The binder, a nanobody, covers a patch on a DUF7793 domain-containing protein from Saprospira where a helix, a strand and the neighboring loops meet. This surface mixes hydrophobic side chains with lysines and exposed backbone groups. All structures and binding effects described here are computed, and none has been measured.

Target sequence: MEKQLPWGKMYLQNGVFICDIAKGAHIDVAEMDIWADTAAEFSAGQPFTFVVNLSDMKSVSKEARRLKVYDDERLHIIAGAIQIKSVLSKMLANFFLQMNKIPSPIKIFNEREKALAWLANLEKDYKN

Starting nanobody: EVQLVESGGGLVQAGGSLRLSCVASGITDGLDQVAWYRQPPGNERDWVATIIDGLTDYADSVKGRFTVSRDNAKNTLYLQMNSLEPEDTATYYCWDMFRNIWGQGTLVTVSS

Predicted structure:
């Protein structure tokens, strides 16, 4: 399962919902809505883990940072990983503050393999 | 229960240095995603520095003067502040981003 958009690519890899943000992308409410719709479609109402790769993202709007992904009843998030390539700026730190309203664990990584290993461990604990 | 306690604040003259500490208690897996924020008197809380999985970043106003570091054996986050200016006067807070827990703050006053 895969969806390609000008601002990013979303796909399943070994049961993990992955979103790779395109270089230079600007993320606004519409992009967050599409992410939520796609996550609901690909998870098929089942609990899931995700990765959002922000490594090449340019910016995220204030409105998108406050978007109510955490209120979306279609999404049953076990855990999420935010992948970065460089240190957080003020903008990204404020973005993460809004994501902390999700009741599930969300953690930041600078390597995909570490993120996937952490998510796999949490998924295993969840299903046991 | 996880708690963060800042210390090391105080009164210092411009050009001086201070080292702030943020000690975490009640954790076993370290301080992976932590930040320093500051709140100048009568103003909003502003981001100062972040350390995540070994990556560091700083606000432009402090870059080159402040250094964030941590000692995972002591569950302690540090902020080394050099070349202090009166504009650095604020209450400084540490924030565990993963657990979403703030410390109580430590006051830094830089006199001219």
């Amino acid at each position: 399962m895969e969806k390609q958009l000008p601002w990013g690519k979303m796909y399943l890899q070994n049961g993990v919902f992955i979103c790779d943000i395109a270089k230079g992308a600007h993320i606004d409410v519409a992009e967050m809505d599409i992410w939520a719709d796609t996550a609901a479609e690909f998870s098929a109402g089942q609990p899931f883990t995700f990765v959002v790769n922000l490594s090449d993202m340019k910016s995220v709007s204030k409105e998108a940072r406050r978007l109510k992904v955490y209120d979306d009843e279609r999404l049953h998030i076990i855990a999420g990983a935010i992948q970065i390539k460089s240190v957080l700026s003020k903008m990204l730190a404020n973005f993460f503050l809004q994501m902390n309203k999700i009741p599930s664990p969300i953690k930041i990584f600078n390597e995909r393999e570490k993120a996937l290993a952490w998510l796999a461990n949490l998924e295993k604990d969840y299903k046991n | 229960e996880v708690q963060l306690v800042e210390s090391g604040g105080g009164l210092v003259q411009a050009g001086g240095s201070l080292r702030l500490s943020c000690v975490a208690s009640g954790i076993t897996d370290g301080l992976d995603q932590v930040a320093w924020y500051r709140q100048p008197p009568g103003n909003e809380r502003d981001w100062v520095a972040t350390i995540i999985d070994g990556l560091t970043d700083y606000a432009d106003s402090v870059k080159g003067r402040f250094t964030v570091s941590r000692d995972n054996a002591k569950n302690t986050l540090y902020l080394q502040m050099n070349s202090l200016e009166p504009e650095d006067t604020a209450t400084y807070y540490c924030w565990d981003m993963f657990r979403n827990i703030w410390g109580q703050g430590t006051l830094v006053t830089v006199s001219s």

Residues are numbered sequentially along each chain, without an antibody numbering scheme. Every change is made in the binder, and each candidate is built from, and compared with, the best design so far.

## Candidate 1: position 33

Isoleucine in place of Gln33, in CDR1, is predicted to destabilize binding. The glutamine lies against the target's Lys107 and Ile108 and hydrogen bonds to the backbone of Ile108. With isoleucine, no reliable binding pose emerges. A hydrocarbon side chain cannot make that bond, which may explain the loss.

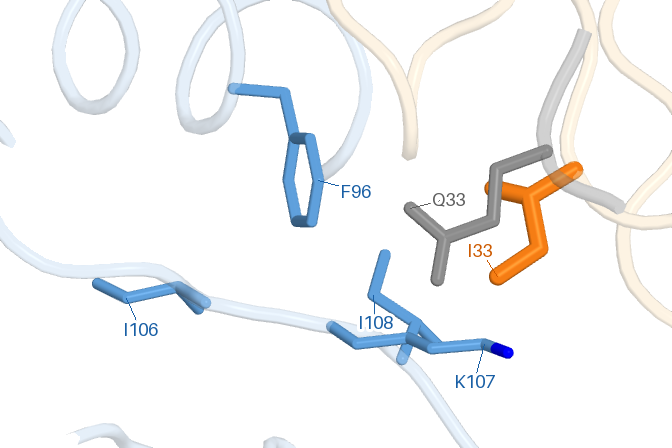
Isoleucine in place of Gln33 near the target's Lys107 and Ile108, with the old side chain gray, the new one orange and target residues blue. Here and below, any dashes link polar atoms that lie close in one sampled model; the discussion ignores those that don't recur across predictions.

## Candidate 2: position 52

Arginine in place of Ile52, in CDR2, has essentially no predicted effect. Isoleucine touches the target's Leu88 and Ile108, while arginine keeps only Ile108. Elsewhere, the binder's Tyr37 and Trp47 gain contacts with the target's helix, and its Asp32 and Leu55 lose some packing. These shifts may cancel, and the starting design stays.

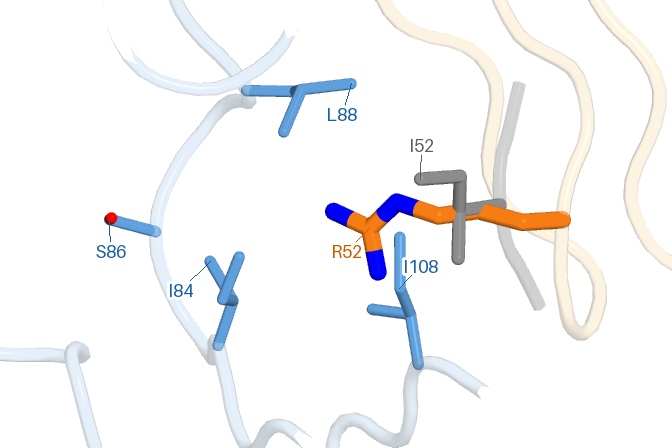
Arginine in place of Ile52, with the target's Leu88 and Ile108.

## Candidate 3: position 52

With valine in place of Ile52, the modelled nanobody probably binds about equally well. Though a carbon smaller, valine still reaches the target's Leu88 and Ile108. The binder's Asp53 adds hydrogen bonds to the target's Asn110, but these bring no clear benefit, and the change is not kept.

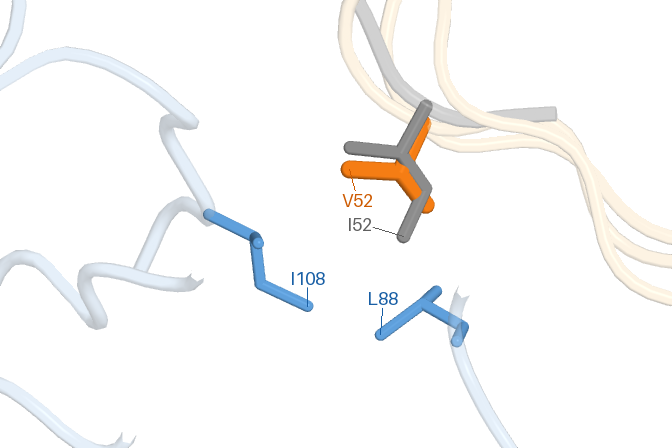
Valine in place of Ile52, with the target's Leu88 and Ile108.

## Candidate 4: position 97

For aspartate in place of Met97, in CDR3, the computed result is a loss relative to the best design so far. Methionine rests on the target's Leu88 and Phe96, and its backbone hydrogen bonds to the target's Asn100. The variant has no dependable pose. The likely cost is that of stripping water from a charge in hydrophobic surroundings.

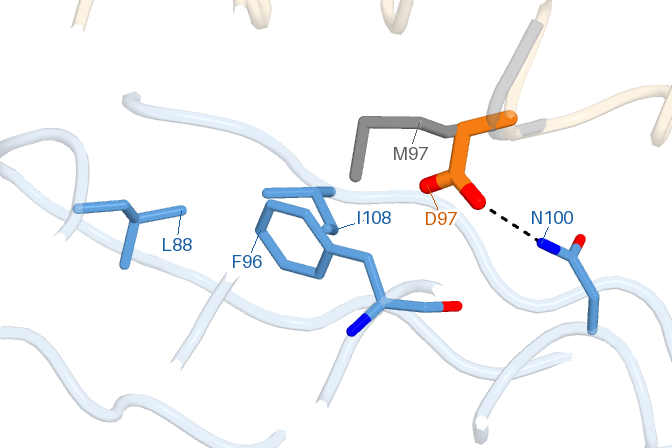
Aspartate in place of Met97, with the target's Leu88, Phe96 and Asn100.

## Candidate 5: position 33

Arginine in place of Gln33 is predicted to be strongly destabilizing. Where glutamine bonds to the backbone of the target's Ile108, arginine yields no convincing complex. It can donate hydrogen bonds, but it is longer and would bring a positive charge close to the target's Lys107. Either feature could be responsible.

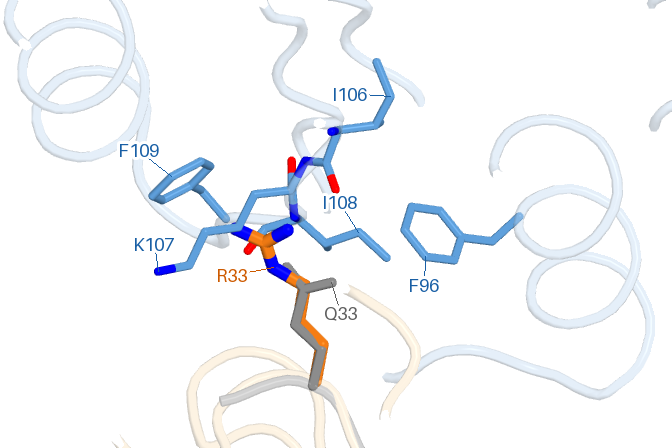
Arginine in place of Gln33, laid onto the earlier design's pose beside the target's Lys107 and Ile108.

## Candidate 6: position 56

Alanine in place of Thr56, in CDR2, has no appreciable effect on predicted binding. Threonine only grazes the target's Val87, and alanine makes no lasting contact. The binder's Asp32 and Leu55 lose a little packing. This side chain appears to contribute little, and the change is set aside.

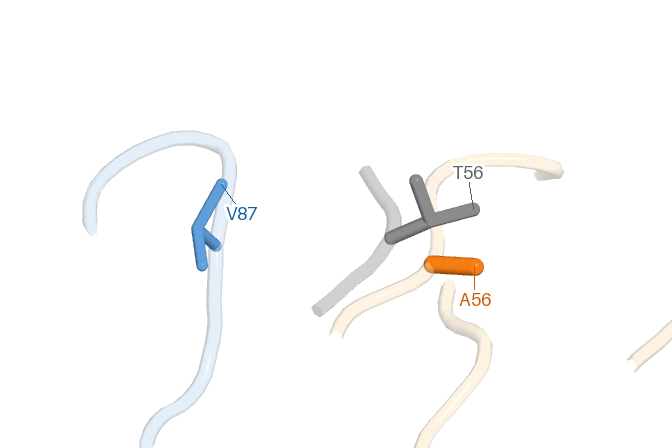
Alanine in place of Thr56, near the target's Val87.

## Candidate 7: positions 33, 53 and 55

With tyrosine in place of Gln33, leucine in place of Asp53 and aspartate in place of Leu55, the model suggests much worse binding. Beforehand, Gln33 bonds to the target's Ile108, Asp53 forms a salt bridge with the target's Lys114, and Leu55 lies on the target's Ile84, Ser86, Val87 and Asn110. Afterward, no reliable pose is found. Each change alters the chemistry of an existing contact, so blame cannot be assigned to one.

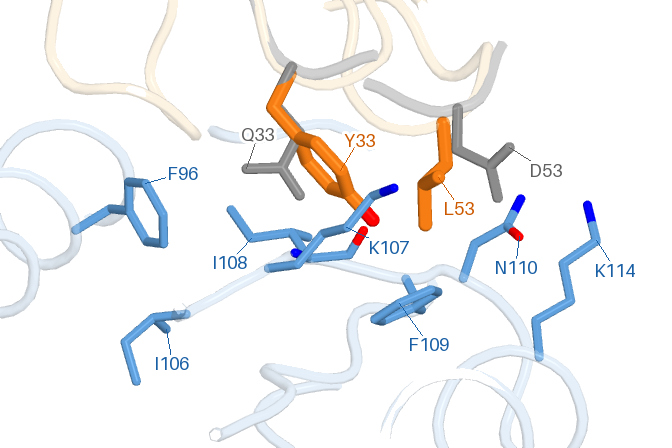
Tyrosine in place of Gln33 and leucine in place of Asp53, laid onto the earlier design's pose with the target's Ile108, Asn110 and Lys114.

## Candidate 8: position 33

For asparagine in place of Gln33, the predicted result is a large gain. Asparagine keeps the packing and backbone hydrogen bond with the target's Ile108 but no longer rests on Lys107. CDR2 also resettles: its Thr50, Ile52 and Asp57 leave the target's Leu88, while Thr50 meets Val87, Ile52 meets Ile84, and Asp53 bonds to the backbone of Asn110.

Asparagine offers the same amide on a chain one carbon shorter, which plausibly lets the binder sit more snugly against the strand. This becomes the best design so far.

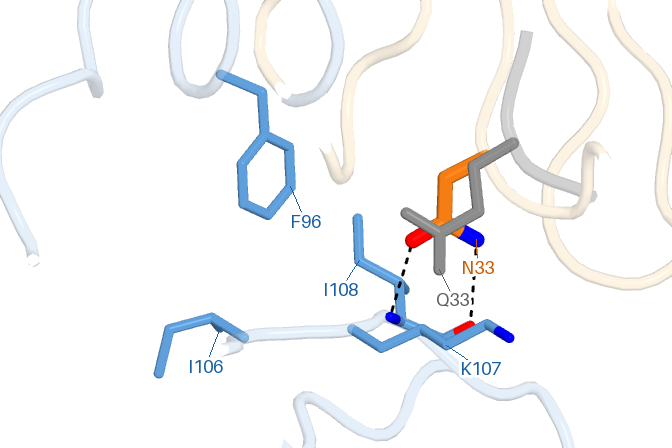
Asparagine in place of Gln33, with the target's Lys107 and Ile108.

## Candidate 9: positions 33, 55 and 57

Isoleucine in place of Asn33, valine in place of Leu55 and tyrosine in place of Asp57 are together predicted to destabilize binding greatly. The original residues contact the target's Ile108, its Ser86, Val87 and Asn110, and its Val87, respectively. The variant cannot be placed with confidence. Isoleucine at 33 is a suspect, given candidate 1, but the other changes may contribute.

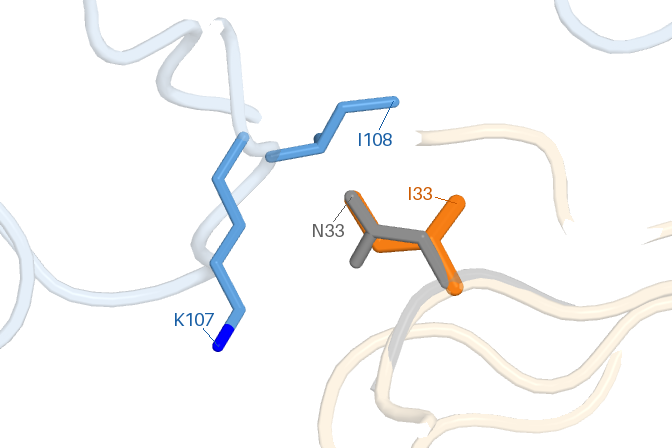
Isoleucine in place of Asn33, laid onto the earlier design's pose beside the target's Lys107 and Ile108.

## Candidate 10: positions 33, 57 and 98

The combination of glutamine in place of Asn33, leucine in place of Asp57 and leucine in place of Phe98 is computed to be unfavorable. Glutamine keeps the bond to the target's Ile108, and Leu57 trades the target's Val87 for Ser86 and Leu88. In CDR3, Phe98 spans the target's Pro105, Ile106, Lys107 and Trp118, whereas leucine reaches only Lys107. Losing the broad ring may matter, although this candidate also undoes the change in candidate 8.

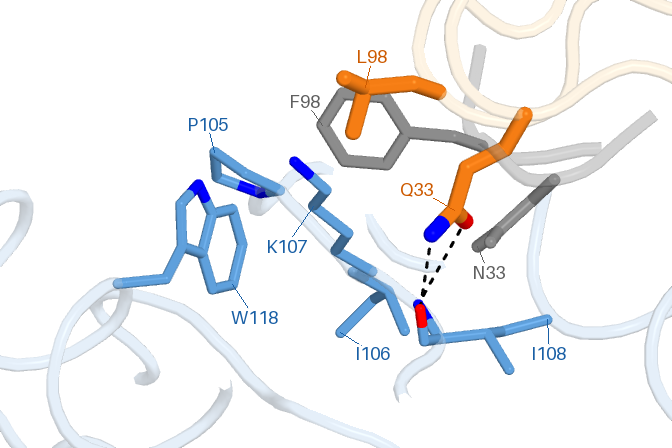
Leucine in place of Phe98 and glutamine in place of Asn33, with the target's Pro105, Lys107, Ile108 and Trp118.

## Candidate 11: position 55

With phenylalanine in place of Leu55, the modelled binder probably binds worse. The ring retains leucine's contacts with the target's Ser86 and Asn110 but loses Val87. Nearby, the binder's Thr50 also loses that valine, and its Asp53 loses the hydrogen bond to the target's Asn110. The larger, stiffer side chain seems to disturb its neighbors.

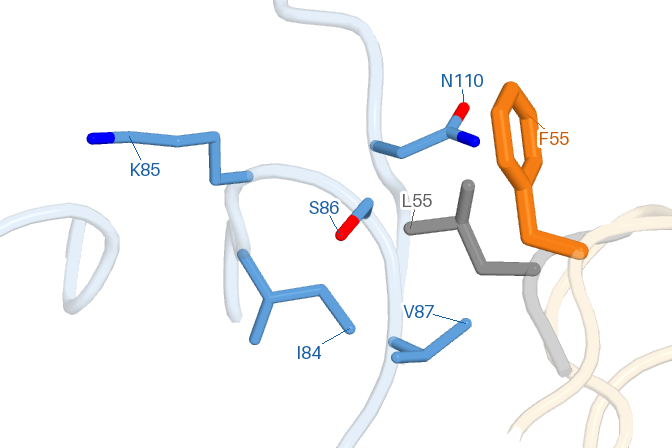
Phenylalanine in place of Leu55, with the target's Ser86, Val87 and Asn110.

## Candidate 12: position 100

For threonine in place of the binder's Asn100, in CDR3, the predicted result is parity with the best design so far. Both small polar residues touch the target's own Asn100, so the contact seems undemanding. Asparagine stays.

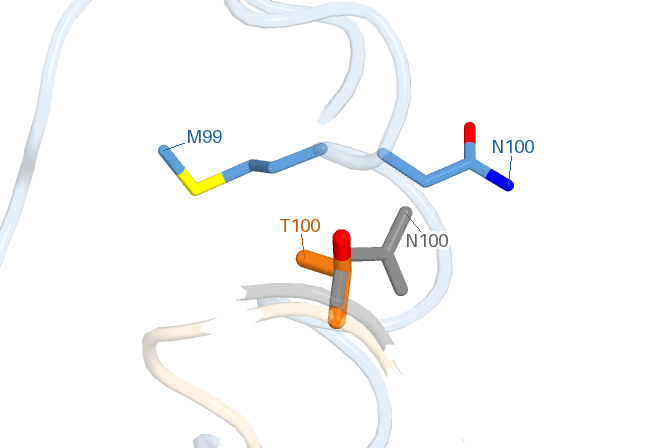
Threonine in place of the binder's Asn100, with the target's Met99 and Asn100.

## Candidate 13: position 52

Leucine in place of Ile52 is predicted to stabilize binding. Both isomers touch the target's Ile84 and Ile108. The binder's Leu55 gains contact with the target's Lys85, while its Thr50 and Trp102 lose the target's Val87 and Leu97, respectively. These contacts do not clearly explain the gain, though branching farther from the backbone may fit better. Leu52 is carried forward.

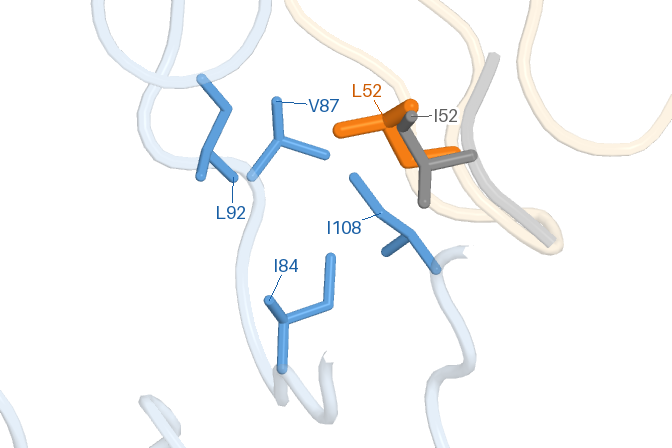
Leucine in place of Ile52, with the target's Ile84 and Ile108.

## Candidate 14: positions 54, 57 and 97

Aspartate in place of Gly54, alanine in place of Asp57 and alanine in place of Met97 are jointly computed to be favorable. Glycine has no steady contact, whereas Asp54 forms a salt bridge with the target's Lys114 and, through its backbone, a hydrogen bond to Asn110. Ala57 keeps the contact with the target's Val87. Ala97 exchanges methionine's contact with the target's Phe96 for Leu97, and its backbone bonds to the target's Asn100.

Along the target's helix, the binder's Ala35 gains Leu97, its Tyr37 bonds to Asn94, and its Asp46 pairs with Lys90. Added charge pairing and a closer approach to the helix could both help, but no single change can be credited. All three enter the best design so far.

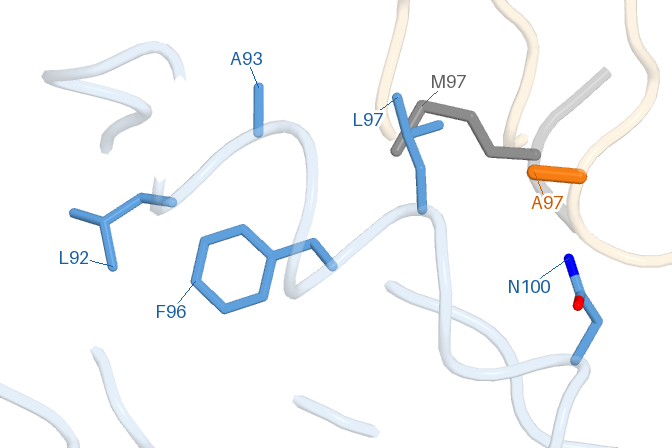
Alanine in place of Met97, with the target's Phe96, Leu97 and Asn100.

## Candidate 15: positions 29, 54 and 98

With tryptophan in place of Asp29, phenylalanine in place of Asp54 and isoleucine in place of Phe98, much worse binding is expected. The two aspartates pair with the target's Lys107 and Lys114, respectively, and Phe98 covers the patch around the target's Trp118. No trustworthy pose remains. Two salt bridges and an aromatic contact are removed at once, so their separate costs are unknown.

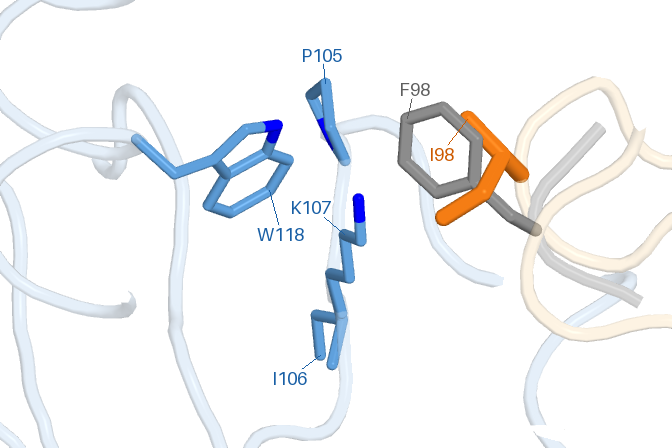
Isoleucine in place of Phe98, with the target's Pro105, Ile106, Lys107 and Trp118.

## Candidate 16: position 32

For proline in place of Asp32, in CDR1, the computed result is a large loss. Aspartate forms a salt bridge with the target's Lys107, which proline merely touches. The binder's Asp29 loses its bridge to the same lysine, and its Ala35 and Tyr37 lose contacts with the helix. Both the missing charge and proline's constraint on the loop backbone are plausible causes.

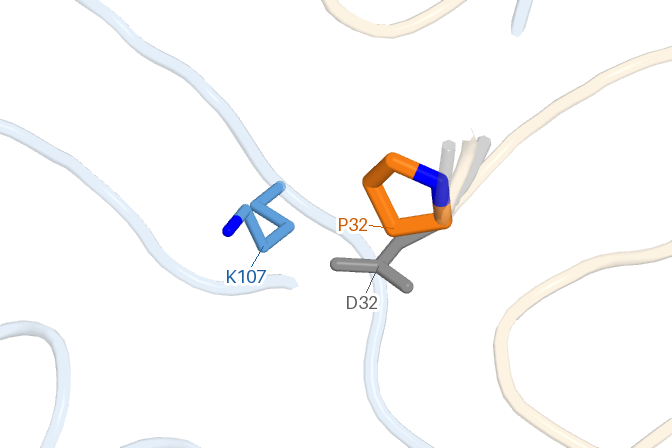
Proline in place of Asp32, with the target's Lys107.

## Candidate 17: position 33

Glutamine in place of Asn33 is predicted to be destabilizing. Both amides touch the target's Ile108 and bond to its backbone, but the binder's Asp29 now loses its salt bridge with the target's Lys107. The extra carbon may displace CDR1, which agrees with candidate 8.

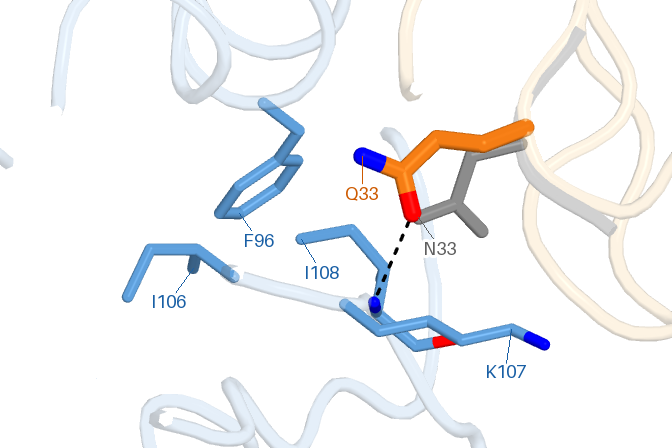
Glutamine in place of Asn33, with the target's Lys107 and Ile108.

## Candidate 18: position 52

Phenylalanine in place of Leu52 is unfavorable in the model. Both residues contact the target's Ile84, Phe96 and Ile108. The binder's Tyr37, Trp47 and Trp95 gain packing, but its Ala35 and Ala97 lose the target's Leu97, and its Asp29 loses the bridge to Lys107. The rigid ring may shift the whole binder, so leucine stays.

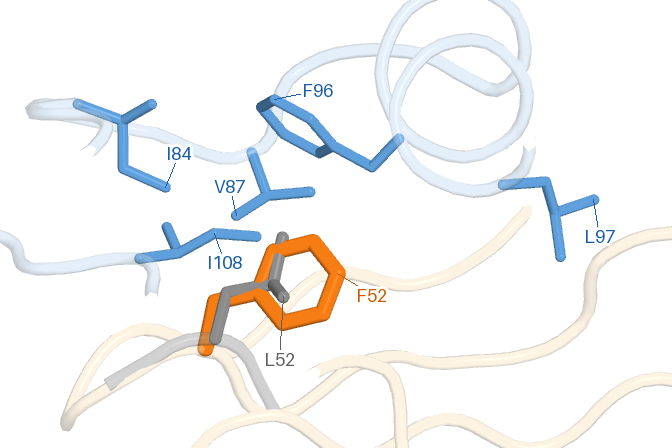
Phenylalanine in place of Leu52, with the target's Ile84, Phe96 and Ile108.

## Candidate 19: position 33

With tryptophan in place of Asn33, predicted binding is far worse. Asparagine's hydrogen bond and packing with the target's Ile108 give way to a complex with no reliable pose. The double ring is probably too large for a site that suits a short amide.

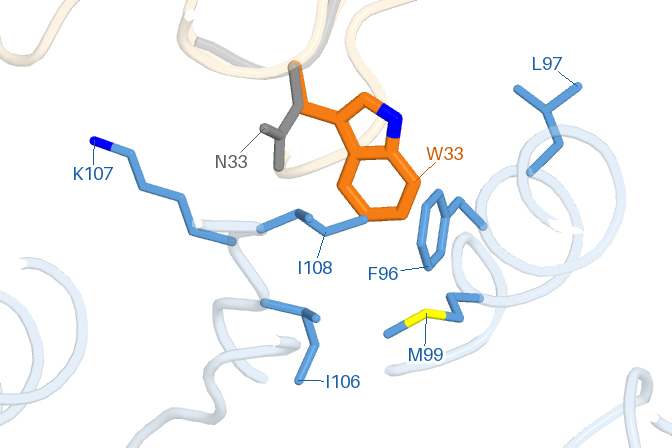
Tryptophan in place of Asn33, laid onto the earlier design's pose with the target's Phe96, Lys107 and Ile108.

## The resulting design and its target

The best design overall is candidate 14, which carries Asn33, Leu52, Asp54, Ala57 and Ala97. Its interface is modelled with confidence, and it is predicted to bind far better than the starting nanobody.

Final sequence: EVQLVESGGGLVQAGGSLRLSCVASGITDGLDNVAWYRQPPGNERDWVATILDDLTAYADSVKGRFTVSRDNAKNTLYLQMNSLEPEDTATYYCWDAFRNIWGQGTLVTVSS

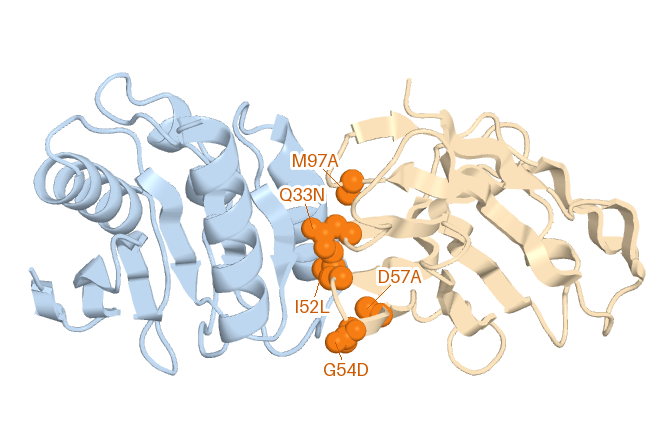
The whole final complex, with the target pale blue, the binder pale orange and the side chains that differ from the start as orange spheres.

The predictions favor, most clearly, a short amide at binder position 33 that bonds to the backbone of the target's Ile108. Around it they favor acidic residues: Asp29 and Asp32 facing the target's Lys107, Asp53 and Asp54 facing Lys114, and Asp46 facing Lys90. Of these, only Asp32 is tested alone.

For packing, the predictions favor leucine at binder position 52, against the target's Ile84, Phe96 and Ile108, and leucine at 55, along the loop around Ser86. The binder's Phe98 covers the patch from the target's Pro105 to Lys107 along with Trp118, and alanine suffices at binder positions 57 and 97, although this evidence comes from combined changes. Binder positions 56 and 100 tolerate the small replacements tried.

The predictions argue against hydrophobic, bulky or positive side chains at binder position 33, phenylalanine at 52 or 55, aspartate at 97 and proline at 32.